# Fitting an antibody to a charged helix-turn-helix surface

How can one binder satisfy basic, acidic and oily groups that lie side by side? That was the problem posed by this site on a DNA-binding helix-turn-helix protein from Enterobacterales, where a stretch of positive and hydrophobic residues ran beside a cluster of carboxylates.

Target sequence: MLFRKSKHLICKVMLNMLSIFFIDGATMLPVRLKIARLRANLTQEKLGVLAGIEEATARSRISQYESGIHRPTFEMMCAFARVLNVPECYFYTVDDDFAEAVLDLYSRWESKS

Starting antibody Fv: VH: QVQLQESGPGLVKPSETLSLTCTVSGFSVSRFNLHWVRQAPGKGLEWLGVIKKDGTTNYNTPFTSRLTISVDTSKNQFSLKLSSVTAADTAVYYCARETELAIEHWGQGTLVTVSS VL: EIVLTQSPDFQSVTPKEKVTITCRASQSVDTNLHWYQQKPDQSPKLLIKHAQHPASGIPSRFSGSGSGTDFTLTINSLEAEDAATYYCQQTNSSSWTFGQGTKLEIK

Here is the predicted structure of the unmutated complex.
Amino acid sequence: MLFRKSKHLICKVMLNMLSIFFIDGATMLPVRLKIARLRANLTQEKLGVLAGIEEATARSRISQYESGIHRPTFEMMCAFARVLNVPECYFYTVDDDFAEAVLDLYSRWESKS
Amino acid sequence: QVQLQESGPGLVKPSETLSLTCTVSGFSVSRFNLHWVRQAPGKGLEWLGVIKKDGTTNYNTPFTSRLTISVDTSKNQFSLKLSSVTAADTAVYYCARETELAIEHWGQGTLVTVSS
Amino acid sequence: EIVLTQSPDFQSVTPKEKVTITCRASQSVDTNLHWYQQKPDQSPKLLIKHAQHPASGIPSRFSGSGSGTDFTLTINSLEAEDAATYYCQQTNSSSWTFGQGTKLEIK
Repeated sequence: MLFRKSKHLICKVMLNMLSIFFIDGATMLPVRLKIARLRANLTQEKLGVLAGIEEATARSRISQYESGIHRPTFEMMCAFARVLNVPECYFYTVDDDFAEAVLDLYSRWESKS
Repeated sequence: QVQLQESGPGLVKPSETLSLTCTVSGFSVSRFNLHWVRQAPGKGLEWLGVIKKDGTTNYNTPFTSRLTISVDTSKNQFSLKLSSVTAADTAVYYCARETELAIEHWGQGTLVTVSS
Repeated sequence: EIVLTQSPDFQSVTPKEKVTITCRASQSVDTNLHWYQQKPDQSPKLLIKHAQHPASGIPSRFSGSGSGTDFTLTINSLEAEDAATYYCQQTNSSSWTFGQGTKLEIK
């Protein structure tokens, strides 16, 4: 366990520790990305382009994220959350019923404004 | 916490309408896509149709002329009507809720027998 | 209509062994294929969603793989409680279909 005293560096070390010491499914659930994308009626390519991925690689990168072959950075997940209009925590909620409750709460919170 | 429970007559005469109600708890019928699935004795599962949260329906092709799925938001229920039944419609009928484009929550099932 | 054909229809298996069940679709369903377990006199239970993702609370001995037309459910180290009928299901089209089922019995 390596920690540095910089707040920024501590956050990066914690993210790297999750990547090194846990299975790929431990940080986000790839199925959540797929479901949110399908509900938004987006292709893999379109989602990737809207999230800022180069068009030439967008489809393949989204496919790899949805299958769990590659793990997106938290910054990339935040970009997906914005494009898909879901809260970031949805992608990290293990329990399926609670994940749906999170989406319901988020939808109600947004409509308040 | 999510629960679904089928109710209705266990015996229906040929040519009549099979009518079932699914009472749910732990969620609102207006917020999810809701399905009916049946299983003839000793046979496999057969998807009948869905009522979506936007109120639209999709029915399995053999049932499009006989099947109606509807919701009653005030009672938190949804229902199945299958008209002109025959012995081939004898089955266990399941109501179900879609989660993440798959069926994660099933009722216990109710047997409906079509007999004279 | 998308027809799903499972293999085998029946299998008698020894505890602790690895079991493989296949599902073949008549046309591509991408990864929109799911697996259910049904024990006698019980409702179906979702095991694997979207080809490879375990549902909540599913033991790690269950795994799924495949895309397009060919899919596999694998049970590593079979347990006696796994005696059941297993169904694949596709959600790629607006008309959902199930496979015919695979019954597993424990020796």

All structures and binding outcomes here came from computation, not measurement. Numbering is sequential along each chain, and antibody residues are marked heavy or light. Each variant was made from, and compared with, the best design so far, called the reference.

## 1. Heavy T99V/E100D

In CDR-H3, heavy T99 grazed target D96, D97 and E100. Heavy E100 formed a salt bridge with target R32 and lay against I35, close to the target's acidic D96 and E100. Predicted affinity decreased, and no reliable complex emerged. The shorter acid may have fallen short of its partner, but the two replacements were not separated.

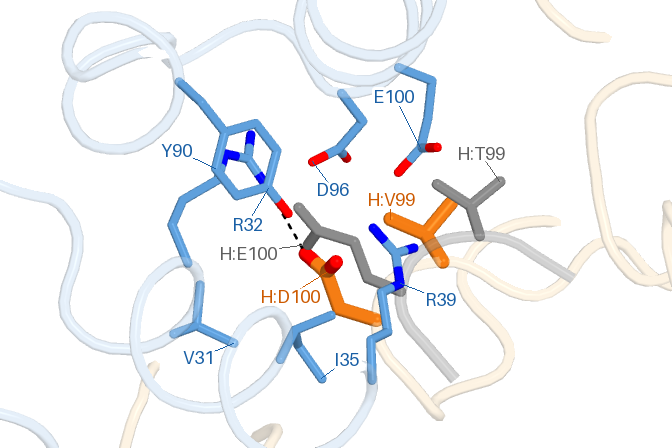
Heavy T99V/E100D is shown with old side chains in gray, new ones in orange and target residues, including R32, I35 and D96, in blue. Only one of the repeated predictions is pictured each time, with dashes for its possible hydrogen bonds; a bond that most other predictions lack is treated as absent in the text.

## 2. Heavy R97Y

Heavy R97, at the base of CDR-H3, made a salt bridge with target D97. Tyrosine was disfavored by the calculation and left the binding mode uncertain. Removing a positive partner for that acid was the likely cost.

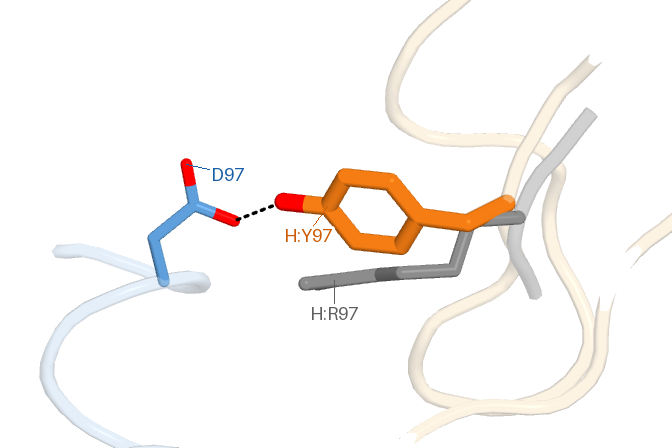
Heavy R97Y appears beside target D97.

## 3. Heavy E104R

Heavy E104 in CDR-H3 pressed against target D96, acid against acid. The charge reversal was predicted to strengthen binding, and this variant became the reference. The arginine took over the salt bridge to target D97 from heavy R97. Elsewhere, hydrogen bonds formed to target D96 and S107, while heavy F32 lost contact with target E100. Exchanging repulsion for attraction probably helped.

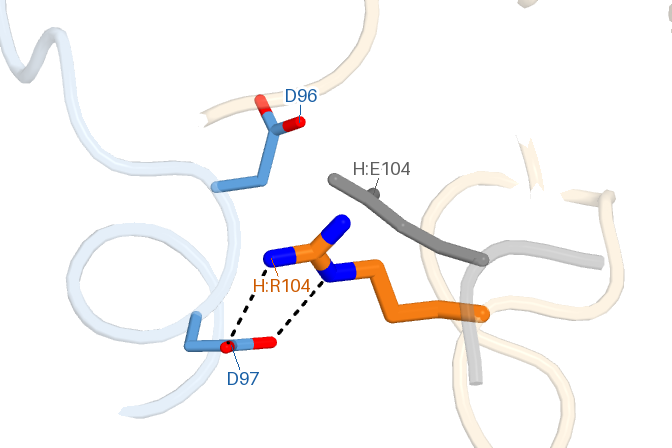
Heavy E104R is drawn with target D96 and D97.

## 4. Light H53F

In the reference, light H53 of CDR-L2 rested on target V31. Predicted affinity increased with phenylalanine, which was carried forward. The new ring covered both target P30 and V31, and heavy R104 gained a salt bridge to target D96. A less polar ring plausibly suited the proline and valine.

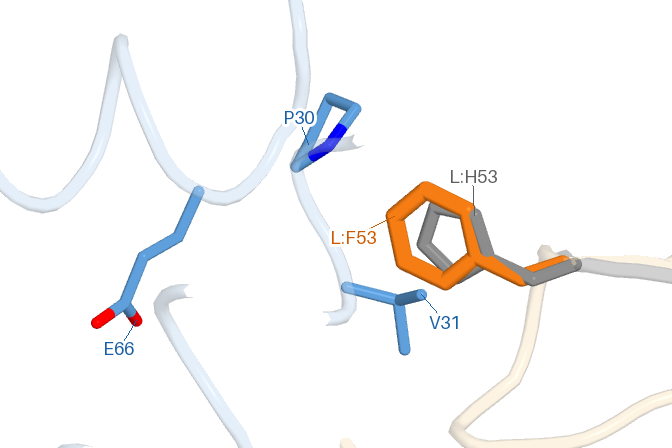
Light H53F is shown with target P30, V31 and E66.

## 5. Heavy L101F / light N32S

Heavy L101 in CDR-H3 lay against target I35 and L38, while light N32 in CDR-L1 hydrogen-bonded to target K34. Predicted affinity was essentially unchanged, so the reference stood. Phenylalanine additionally reached target R39, but serine only brushed K34. A gain and a loss may have cancelled, or neither mattered much.

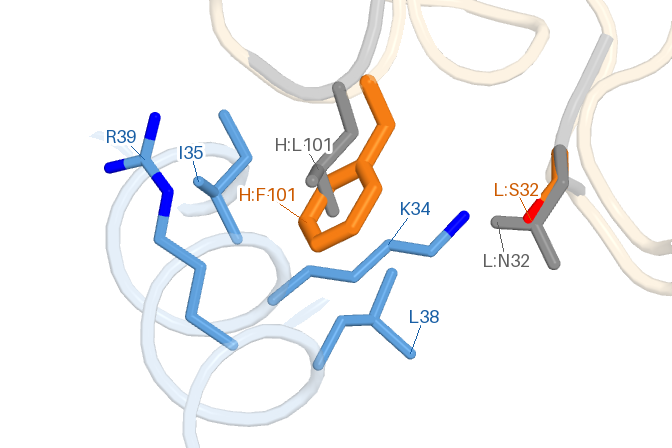
Heavy L101F / light N32S appears with target K34, I35, L38 and R39.

## 6. Heavy E100Q/R104S

Heavy E100 still paired with target R32 while touching I35 and the like-charged D96. Heavy R104 bridged to target D96 and D97. The calculation favored the double replacement, which became the reference.

Heavy Q100 hydrogen-bonded to target R32, Y90 and E100 and nestled against I35 and D96. Heavy S104 made no lasting contact, but heavy R97 regained target D97, heavy F32 returned to target E100, and heavy T99 settled against target D96. An amide both donates and accepts hydrogen bonds, so glutamine probably suited this mix of charges better than glutamate. Neither replacement was tested alone, however.

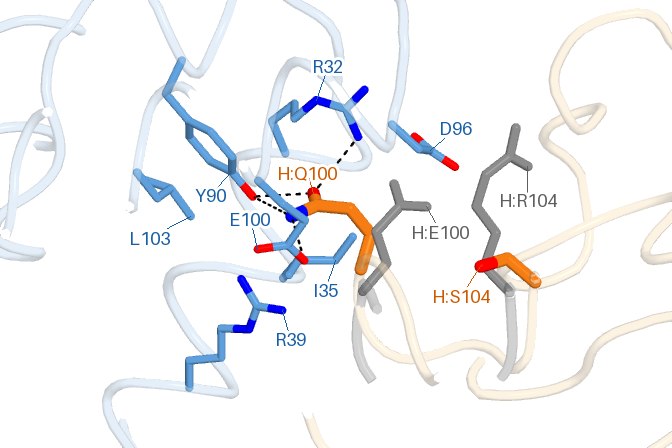
Heavy E100Q/R104S is shown with target residues including R32, Y90, D96 and E100.

## 7. Heavy Q100H / light F53W

Heavy Q100 held hydrogen bonds to target R32, Y90 and E100, and light F53 covered target P30 and V31. Together the replacements were predicted to weaken binding. Histidine lost those hydrogen bonds and bonded instead to the backbone of target D96, whereas tryptophan kept the existing packing and added target S67. The broken polar network was the likelier cause, though tryptophan may have contributed.

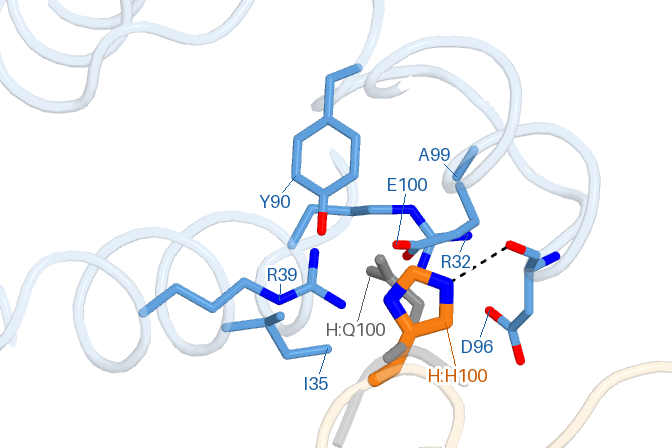
Heavy Q100H is drawn among target R32, I35, Y90, D96 and E100.

## 8. Heavy Q100Y

This time the glutamine linking target R32, Y90 and E100 was replaced alone. Predicted affinity decreased sharply, and the antibody could not be placed with confidence. A large, rigid ring probably could not reproduce the amide's hydrogen-bond geometry.

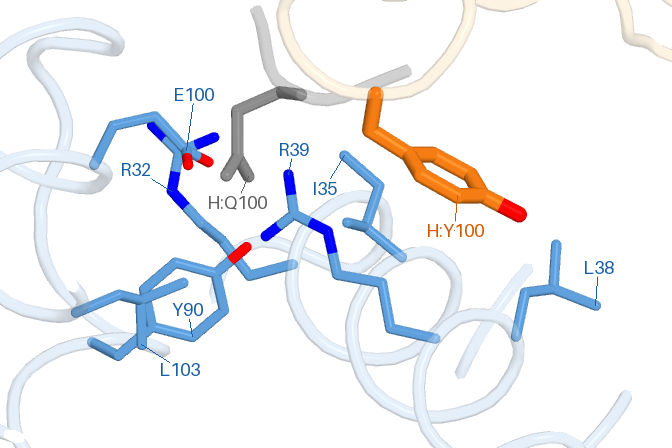
Heavy Q100Y appears with target R32, I35, Y90 and E100.

## 9. Heavy R31G / light F53V

Heavy R31 in CDR-H1 formed a salt bridge with target D104, and light F53 lay across target P30 and V31. The calculation showed no clear preference, and the reference was retained. Glycine gave up the bridge and valine merely skimmed target V31. The contacts did not explain why these losses were tolerated.

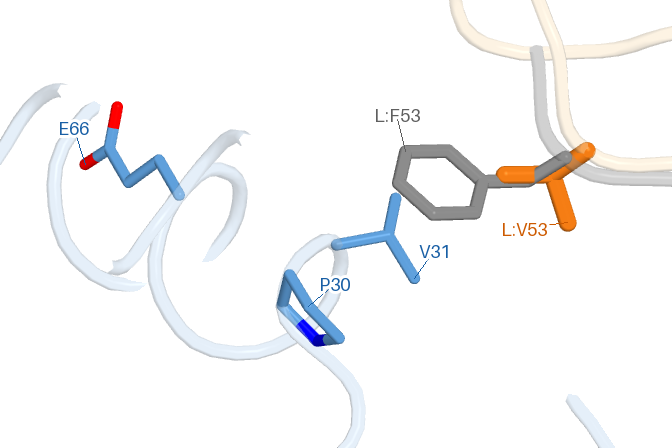
Light F53V is shown beside target P30, V31 and E66.

## 10. Heavy L101I

Heavy L101 sat on target I35 and L38. Its isomer left predicted affinity about level and was not kept. Isoleucine touched the same residues, suggesting that this patch accepted hydrophobic side chains of several shapes.

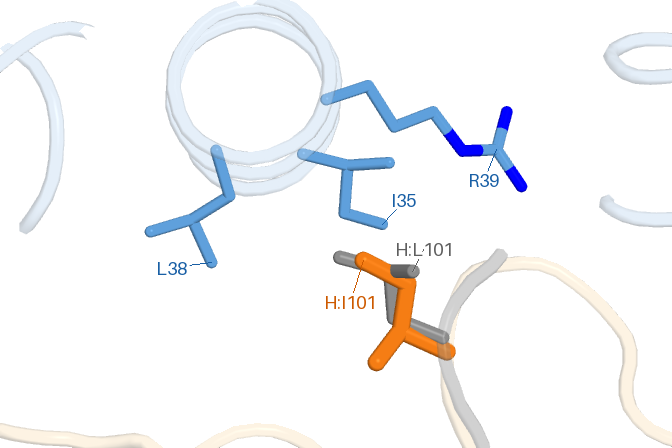
Heavy L101I is drawn with target I35, L38 and R39.

## 11. Heavy F32Y

Heavy F32 in CDR-H1 leaned on target E100. Adding a hydroxyl made little difference to predicted binding, so phenylalanine stayed. Tyrosine preserved the contact, and its hydroxyl apparently found no partner on the target.

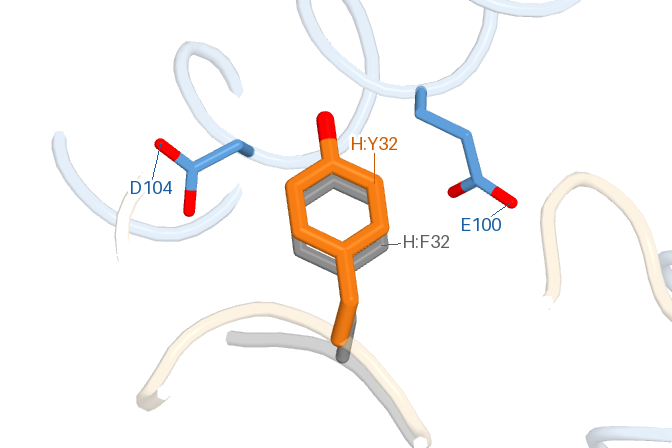
Heavy F32Y appears near target E100 and D104.

## 12. Light T31N

Light T31 in CDR-L1 hydrogen-bonded to target K34 through both backbone and side chain. Asparagine was strongly disfavored by the calculation, which yielded no dependable pose. Although also polar, it holds its bonding groups farther from the backbone, perhaps too far for this lysine.

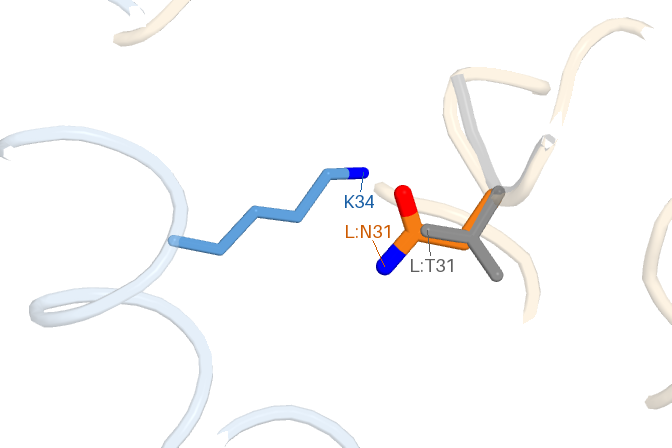
Light T31N, laid onto the earlier design's pose, is shown with target K34.

## 13. Heavy T99D

Heavy T99 rested against target D96. Aspartate was predicted to weaken binding greatly, and no convincing arrangement was found. Placing a carboxylate beside target D96, D97 and E100 probably caused repulsion.

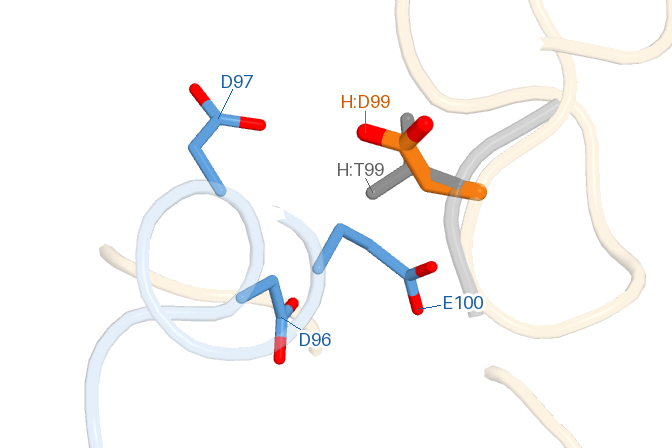
Heavy T99D is drawn with target D96, D97 and E100.

## 14. Heavy Q100W

Besides making its hydrogen bonds, heavy Q100 fitted against target I35, Y90, D96 and E100. With tryptophan came a large decrease in predicted affinity and an unresolved binding mode. As with tyrosine, excess bulk and the missing amide were plausible causes.

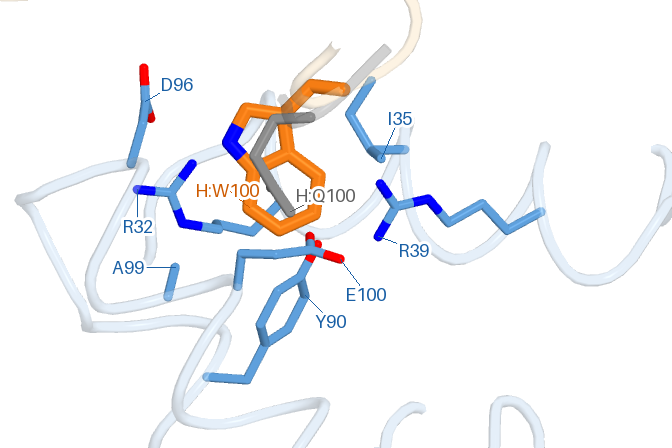
Heavy Q100W appears among target R32, I35, Y90, D96 and E100.

## 15. Light H50F/F53Y

In CDR-L2, light H50 touched target V31 and I35 and hydrogen-bonded to K34, while light F53 covered target P30 and V31. Predicted affinity increased markedly, making this variant the reference.

Light F50 spread over target V31, K34, I35 and L38. Light Y53 kept the ring contacts and added a hydrogen bond to the backbone of target E66. Broader hydrophobic burial and the new bond may have outweighed the hydrogen bonds that target K34 lost, from the histidine and from the light T31 backbone. Each replacement's share remained unknown.

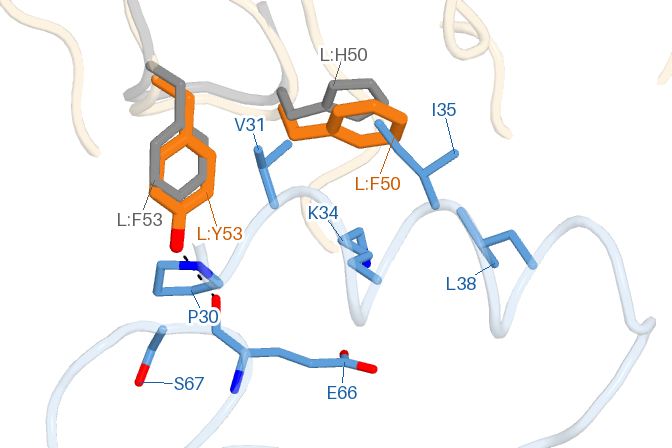
Light H50F/F53Y is shown with target P30, V31, K34, I35, L38 and E66.

## 16. Heavy R97Y/T99Q

Heavy R97 paired with target D97, and heavy T99 contacted target D96. The calculation strongly disfavored this variant. Tyrosine scarcely reached target D97, although the new glutamine hydrogen-bonded to it and touched target E100. Nearby, heavy Q100 lost its hold on target Y90 and A99. New hydrogen bonds, including those from light S56 to target D96, apparently did not repay the lost salt bridge and disturbed network.

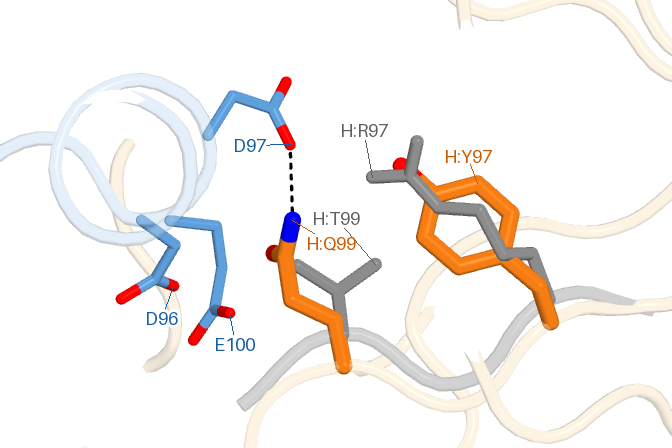
Heavy R97Y/T99Q is drawn with target D96, D97 and E100.

## What the target wants from a binder

The best design was variant 15, with a confidently modelled interface and far higher predicted affinity than the start. Relative to that start, it carried heavy E100Q/E104S and light H50F/H53Y.

Final sequence: VH: QVQLQESGPGLVKPSETLSLTCTVSGFSVSRFNLHWVRQAPGKGLEWLGVIKKDGTTNYNTPFTSRLTISVDTSKNQFSLKLSSVTAADTAVYYCARETQLAISHWGQGTLVTVSS VL: EIVLTQSPDFQSVTPKEKVTITCRASQSVDTNLHWYQQKPDQSPKLLIKFAQYPASGIPSRFSGSGSGTDFTLTINSLEAEDAATYYCQQTNSSSWTFGQGTKLEIK

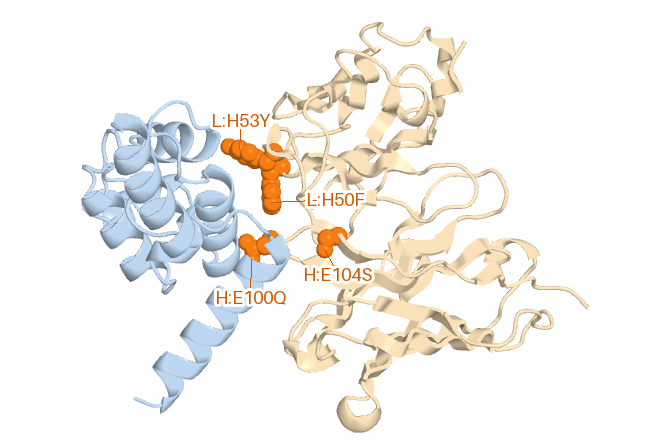
The whole final complex shows the target in pale blue, the binder in pale orange and side chains that differ from the start as orange spheres.

Where the target's charges met, the predictions favored a neutral amide at heavy 100, bonding to target R32, Y90 and E100. Facing target D96 and D97, they favored arginine at heavy 97, threonine at heavy 99 and a non-acidic residue at heavy 104. Along the target's P30 to L38 stretch, they favored phenylalanine at light 50 together with tyrosine at light 53, and threonine at light 31 to engage target K34.

Heavy 101 accepted each hydrophobic side chain tried, heavy 32 accepted either ring, and the salt bridge from heavy R31 appeared dispensable in its one paired test. The calculations argued against acids facing the acidic cluster, aromatic rings at heavy 100, tyrosine at heavy 97 and asparagine at light 31.